# Mutations in a nanobody designed against a Dialister heavy-metal-associated domain

The target was a heavy-metal-associated domain-containing protein from Dialister.

Target sequence: MDYQRVSIKGMGCENCEKKIRAAFEALPGVKEVTASHETGVAEVFLEAGVPEKTEGMYEKALSGIEGYEVTGVEE

Starting nanobody, numbered sequentially and not by an antibody scheme: QLQLVESGGGLVQAGGSMRLSCAASGSISDSLFGWHRQAPGKQRELVAAIDDDILIYDDSVKGRFTISRDNTKNTVYLQMNSLKVEDTAVYYCARKLRIGGEVYKYWGQGTQVTVSS

Structure prediction before any mutation:
Amino acid sequence: MDYQRVSIKGMGCENCEKKIRAAFEALPGVKEVTASHETGVAEVFLEAGVPEKTEGMYEKALSGIEGYEVTGVEE
Amino acid sequence: QLQLVESGGGLVQAGGSMRLSCAASGSISDSLFGWHRQAPGKQRELVAAIDDDILIYDDSVKGRFTISRDNTKNTVYLQMNSLKVEDTAVYYCARKLRIGGEVYKYWGQGTQVTVSS
Repeated sequence: MDYQRVSIKGMGCENCEKKIRAAFEALPGVKEVTASHETGVAEVFLEAGVPEKTEGMYEKALSGIEGYEVTGVEE
Repeated sequence: QLQLVESGGGLVQAGGSMRLSCAASGSISDSLFGWHRQAPGKQRELVAAIDDDILIYDDSVKGRFTISRDNTKNTVYLQMNSLKVEDTAVYYCARKLRIGGEVYKYWGQGTQVTVSS
């Protein structure tokens, strides 16, 4: 599977979606990100051969912006 | 072919300032840019990123570093203030660009920043 589903608390609007996409897309090995404030989930698509990222890695990425918490990662 | 050229690195004393530049060969208006750094024996890590009006900083550099861009010069900057020995690393510029539905990621060759105590 080439993407992970990241559940995020605090993503309440379209502007929040933009911030979360930017934070995750800036990470090494990330190809694309989709985010939905309606579901609270970001889908993170990884470049070929890149190992899946841990919940802690996503939480660290969100520490670069304020107001968001990772609540789960599904693979 | 698109290229990124980093410049501005060098030796600086702790507490000093330095500005890095990342020049792109084409328009930068639709791109996400990031500054990353890699110290010897460590993994490359994100330092700061800019996407439109969204600014992202690693906690270790908040309040000290500022990322910015000038679309007329196709250049992204990293202003580094209050430098610490721990900031010593090779700094890389990265660009993510979408063309024709495809996503491309480009890296520069890096510029050394050395902070002496």

All structures and outcomes described here were predicted by computation, not measured, and real binding may differ.

1. The D51G mutation severely compromised predicted affinity for the target. In the starting nanobody, which served as the baseline, Asp51 of CDR2 only grazed target Ala22, yet with glycine there no reliable complex was obtained. So slight a contact did not explain the loss; glycine may instead have made the beginning of CDR2 too flexible.

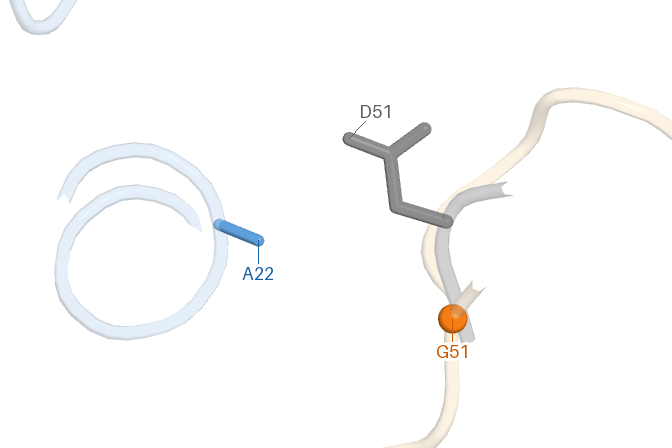
The D51G site beside target Ala22, with the old side chain in gray, the new residue in orange and the target in blue. In every panel, a dashed line is a polar contact in that particular model; some don't hold up in repeat predictions, and the text doesn't count them.

2. With V103Y/K105W, predicted binding weakened. In the baseline's CDR3, Val103 lay against target Glu32, while Lys105 brushed target Leu27 to Val30 and Glu47. The variant could not be placed with confidence. Two large aromatic rings may have crowded this edge of the site, or the lost positive charge may have mattered near target Glu47.

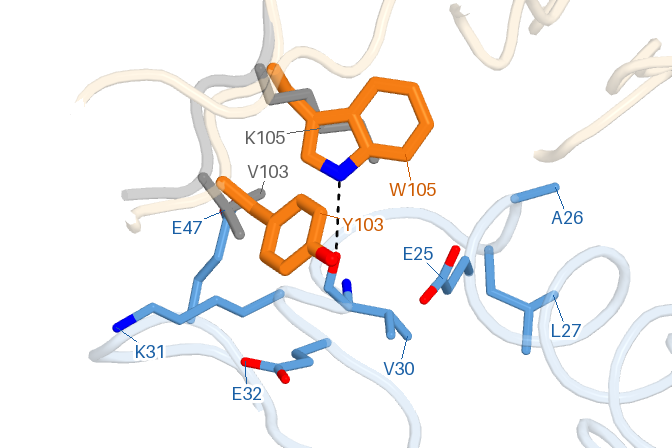
V103Y/K105W, with target residues including Leu27, Val30, Lys31, Glu32 and Glu47.

3. The modelled affinity of the D51K/L97D variant seemed about the same as that of the baseline, which was retained. Binder Lys51 formed a salt bridge with target Glu25, while position 97 in CDR3 made no stable contact as either residue. Binder Arg98 gained packing on target Glu32, but binder Leu32, His36 and Leu46 lost theirs on target Ala22, Pro28 and Ala26, respectively. Gains and losses may have cancelled.

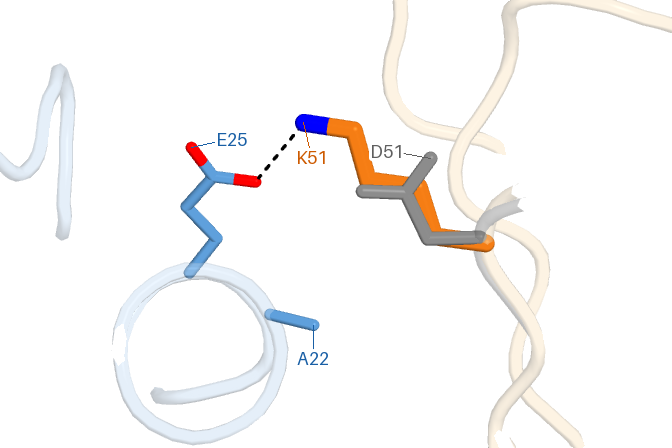
D51K, shown with target Ala22 and Glu25.

4. When K96D was made, recognition of the target was predicted to deteriorate sharply. Lys96 in CDR3 had rested on target Glu25 and hydrogen-bonded to the target backbone at Glu25, Val30 and Lys31. Aspartate cannot donate those bonds and would bring a negative charge toward the glutamate, which probably explained why no dependable binding mode emerged.

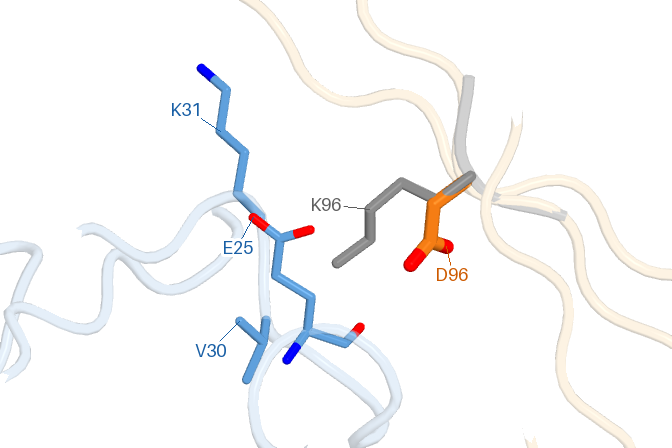
The K96D variant laid onto the baseline's pose, with target Glu25, Val30 and Lys31.

5. For L55F/Y57N, computed binding fell far below the baseline, and the nanobody's position became uncertain. Both CDR2 residues had only skimmed target Gly64, with binder Leu55 also approaching target Ile65. These marginal contacts did not account for the result, although either side chain might have supported the shape of CDR2.

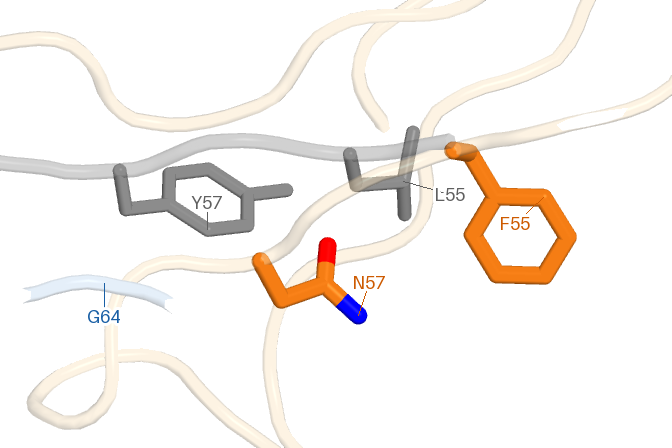
L55F/Y57N, shown with target Gly64.

6. The D51K/D58Y mutations boosted predicted affinity, and both entered the baseline. Binder Lys51 again paired with target Glu25. In CDR2, Tyr58 exchanged the aspartate's salt bridge to target Lys60 for packing on target Ala61 and Gly64, small helical residues that leave room for a ring. Binder Tyr57 gained a main-chain hydrogen bond with target Gly64, binder Arg98 met target Glu32, and binder Lys96 traded its backbone bond at target Lys31 for one at Leu27. Framework His36 and Asp59 lost their contacts with target Pro28 and Ser63. Neither mutation was tested alone, so the gain belonged to the pair.

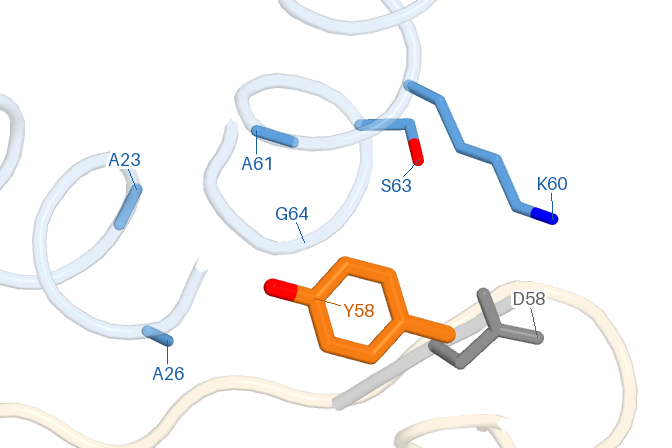
D58Y, with target residues including Lys60, Ala61, Ser63 and Gly64.

7. With Y58G/V103E, modelled binding weakened greatly, leaving no trustworthy complex. Glycine removed the ring that had covered target Ala61 and Gly64. Glutamate replaced a valine that now lay on target Lys31, placing an acid near target Glu32 and Glu47. Lost packing, charge repulsion or both could have been responsible.

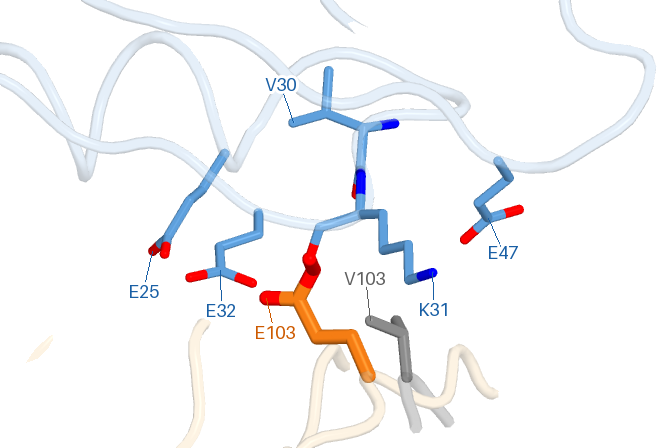
V103E, shown with target Glu25, Val30, Lys31, Glu32 and Glu47.

8. The L32Y variant's predicted affinity appeared lower than the baseline's. Leu32 in CDR1 had spanned Ala22, Glu25 and Ala26 on one face of a target helix, whereas tyrosine kept only Ala26. Binder Arg98 also lost its packing on target Glu32. The rigid ring presumably followed the helix surface less closely than leucine did.

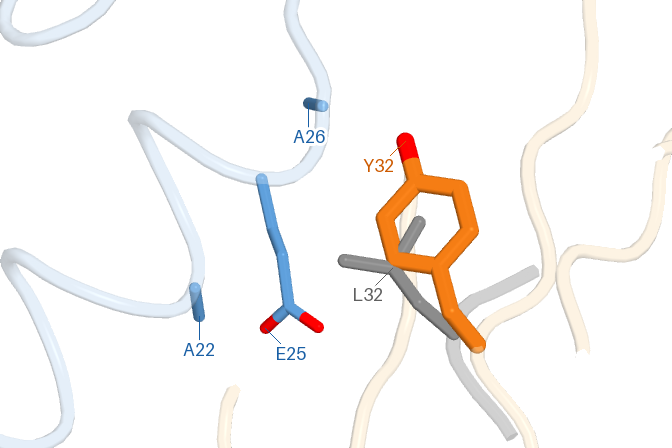
L32Y, shown with target Ala22, Glu25 and Ala26.

9. Once I54Y was introduced, computed recognition deteriorated markedly. Ile54 in CDR2 had sat against target Lys19 and Ala22, and no convincing arrangement was found with tyrosine. A compact aliphatic group suits an alanine methyl and the hydrocarbon stem of a lysine, and the larger ring may not have fitted there.

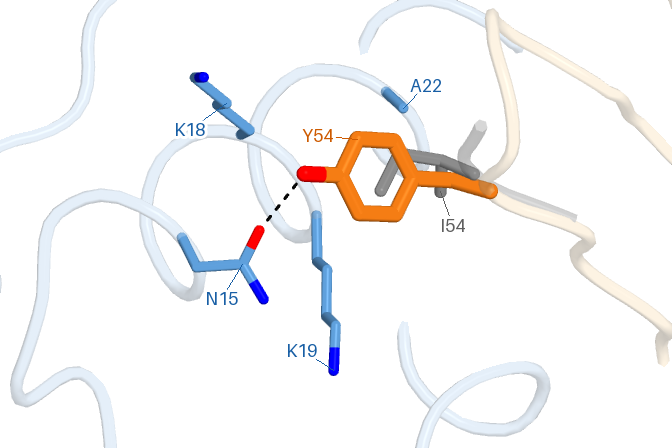
I54Y, shown with target Asn15, Lys18, Lys19 and Ala22.

10. In the case of I54E/G101K, predicted binding was much poorer than at baseline, with no well-defined pose. Glutamate removed the hydrophobic group facing target Lys19 and Ala22, and the nearby target lysines did not rescue the design. Gly101 in CDR3 had scarcely reached target Lys31, where an added lysine might have been repelled. The two effects could not be separated.

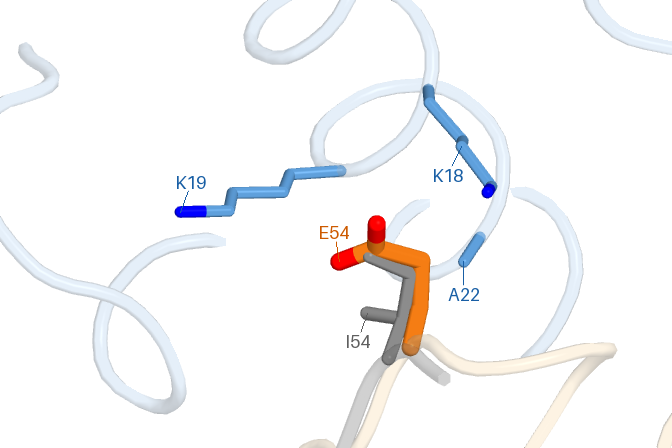
I54E, shown with target Lys18, Lys19 and Ala22.

11. The V103W mutation compromised modelled affinity. Tryptophan preserved the valine's packing on target Lys31 and added a hydrogen bond to that residue's backbone, but binder Leu32 lost contact with target Ala22. Accommodating the indole may have shifted the nanobody, costing more at the helix than was gained locally.

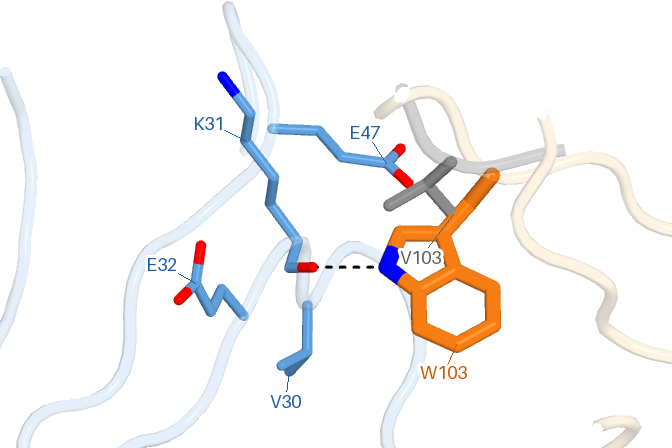
V103W, shown with target Val30, Lys31, Glu32 and Glu47.

12. With D53S, predicted binding held roughly steady, and the mutation was not carried forward. Neither aspartate nor serine at this CDR2 position engaged the target consistently, which probably explained the tolerance. Binder Lys51 picked up packing on target Ala22 without evident benefit.

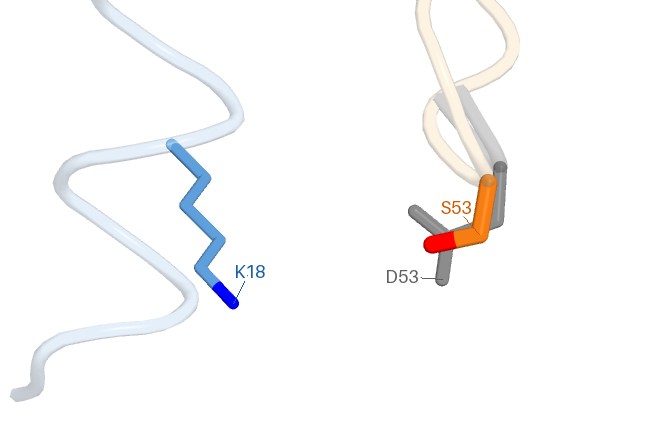
D53S, shown with target Lys18.

13. The K96R variant's computed affinity appeared higher, and it became the baseline. Binder Lys96 had hydrogen-bonded to the target backbone at Glu25, Leu27 and Val30. Arginine instead lay along target Glu25 and bonded to the backbone of Val30 and Lys31, while binder Lys51 settled against target Ala22. The broad guanidinium group, which keeps the positive charge and offers more donors, may have better matched the carbonyls of this stretch.

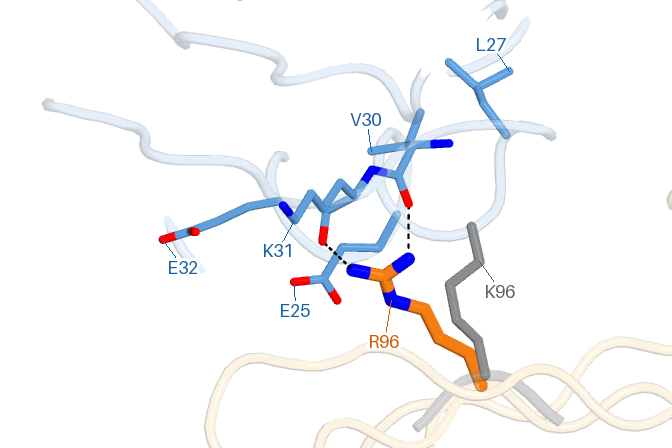
K96R, shown with target Glu25, Leu27, Val30, Lys31 and Glu32.

14. When L97D was made alone, recognition was predicted to deteriorate. Binder position 97 had no lasting target contact before or after, so contacts offered no explanation. Leucine may have helped to organize CDR3 between binder Arg96 and Arg98. A similar penalty could have masked a benefit of D51K in design 3, although the background differed.

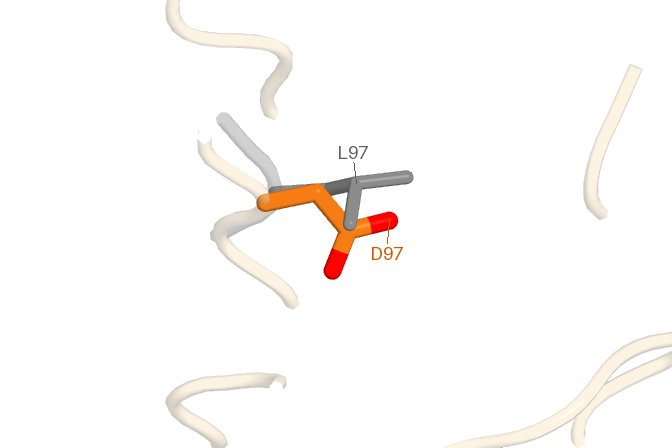
The L97D site, with no target residue near enough to be drawn.

15. For R96Q/V103D, modelled binding deteriorated steeply relative to the baseline, and the complex could not be reliably defined. Glutamine shortened and neutralized the side chain that had engaged target Glu25 and the backbone of Val30 and Lys31. Aspartate replaced the valine resting on target Lys31. Both changes made CDR3 more negative beside several target glutamates, a plausible liability in view of design 4.

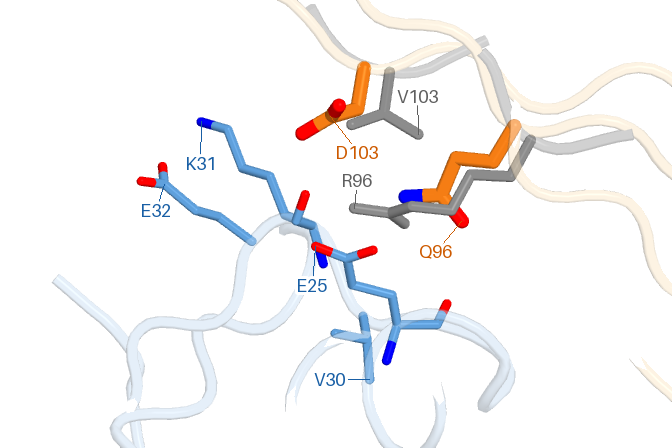
R96Q/V103D, shown with target Glu25, Val30, Lys31 and Glu32.

16. The I56S/Y57Q mutations greatly reduced predicted affinity, and no credible docking remained. Ile56 in CDR2 had bridged two target helices by touching Ala22, Ala23 and Gly64, a nonpolar patch that serine would probably leave unfilled. Binder Tyr57 had bonded to target Gly64 through its main chain, so any effect of glutamine was more likely indirect.

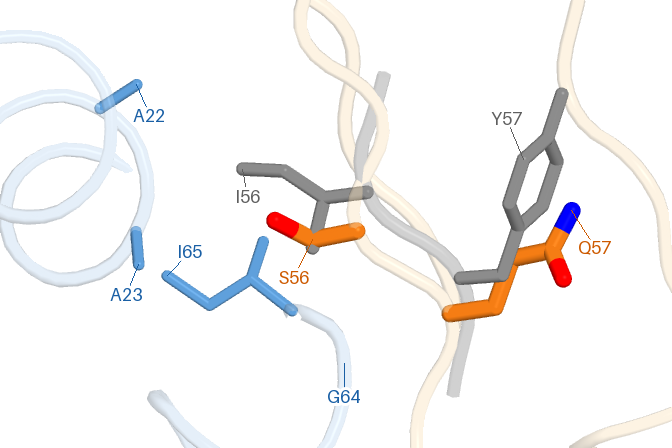
I56S/Y57Q, shown with target Ala22, Ala23, Gly64 and Ile65.

17. With L32V/I56L, computed binding weakened drastically, although both substitutions were conservative. The shorter binder Val32 kept target Ala26 but lost Ala22 and Glu25. Binder Leu56 retained target Ala22 and Ala23 but exchanged Gly64 for Ile65. Hydrogen bonds from binder Tyr57 to target Gly64 and from binder Arg96 to target Val30 disappeared, and binder Lys51 approached the like charge of target Arg21. New contacts of framework Leu46 and Asp59 with target Ala26 and Lys60 did not compensate. Small changes in shape had apparently reseated the whole interface.

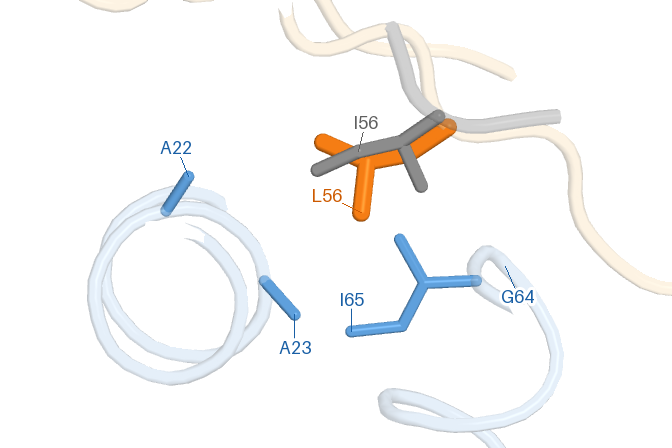
I56L, shown with target Ala22, Ala23, Gly64 and Ile65.

18. The I56M variant's predicted affinity seemed higher than the baseline's, and the mutation was adopted. Methionine touched the same target residues as isoleucine, namely Ala22, Ala23 and Gly64, so the contacts alone did not explain the gain. Its flexible, unbranched chain may have fitted more closely between the helices.

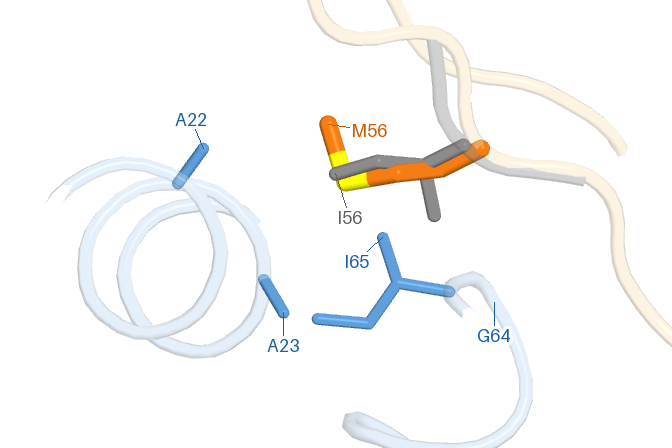
I56M, shown with target Ala22, Ala23, Gly64 and Ile65.

19. After R98E was made, modelled recognition continued essentially unaltered, and the baseline stood. Arg98 in CDR3 had packed against target Glu32 and formed a salt bridge with it. Glutamate instead lay near the like charge of target Glu25, and the baseline's salt bridge between that residue and binder Arg96 was lost. Why this cost so little was unclear, though solvent may have screened the charges.

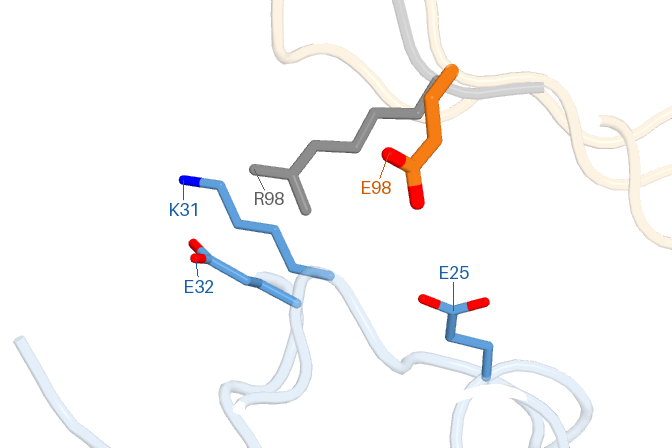
R98E, shown with target Glu25, Lys31 and Glu32.

The best design overall was design 18, which carried D51K/I56M/D58Y/K96R. It had a confidently modelled interface and was predicted to bind far better than the starting nanobody.

Final sequence: QLQLVESGGGLVQAGGSMRLSCAASGSISDSLFGWHRQAPGKQRELVAAIKDDILMYYDSVKGRFTISRDNTKNTVYLQMNSLKVEDTAVYYCARRLRIGGEVYKYWGQGTQVTVSS

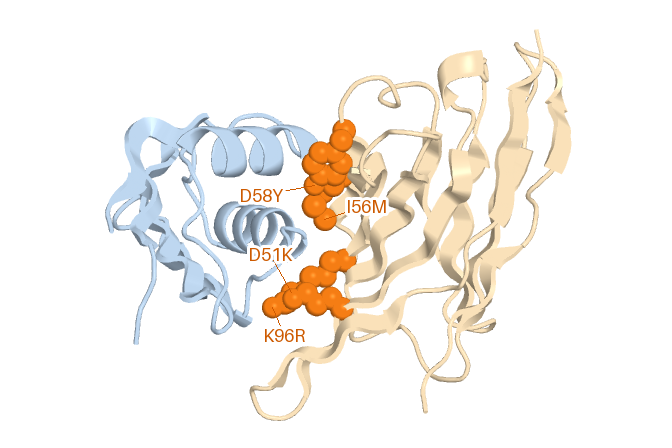
The whole final complex, with the target in pale blue, the nanobody in pale orange and the side chains of D51K/I56M/D58Y/K96R as orange spheres.

Taken together, the predictions favored closely fitted hydrophobic side chains over the small residues of the target's helices. On the binder, these were Leu32 against target Ala22, Glu25 and Ala26, Ile54 against target Lys18, Lys19 and Ala22, and Met56 across target Ala22, Ala23 and Gly64. Binder Tyr58 extended this surface over target Ala61 and Gly64, beside the main-chain hydrogen bond of binder Tyr57.

The predictions also favored positive charge around target Glu25. This came from binder Lys51, which was adopted together with Tyr58, and from binder Arg96, which also donated hydrogen bonds to the target backbone at Val30 and Lys31. A compact valine at binder position 103 suited target Lys31. Further salt bridges joined binder Asp59, Arg98 and Lys105 to target Lys60, Glu32 and Glu47, respectively, although that of Arg98 appeared dispensable.

The changes to avoid in the binder, according to the predictions, were bulky aromatics at positions 32, 54 and 103, glycine at 51, and aspartate at 96 or 97, even though the last made no stable contact. Shortening the hydrophobic contact residues or making them polar was also disfavored, but that evidence came only from paired mutations.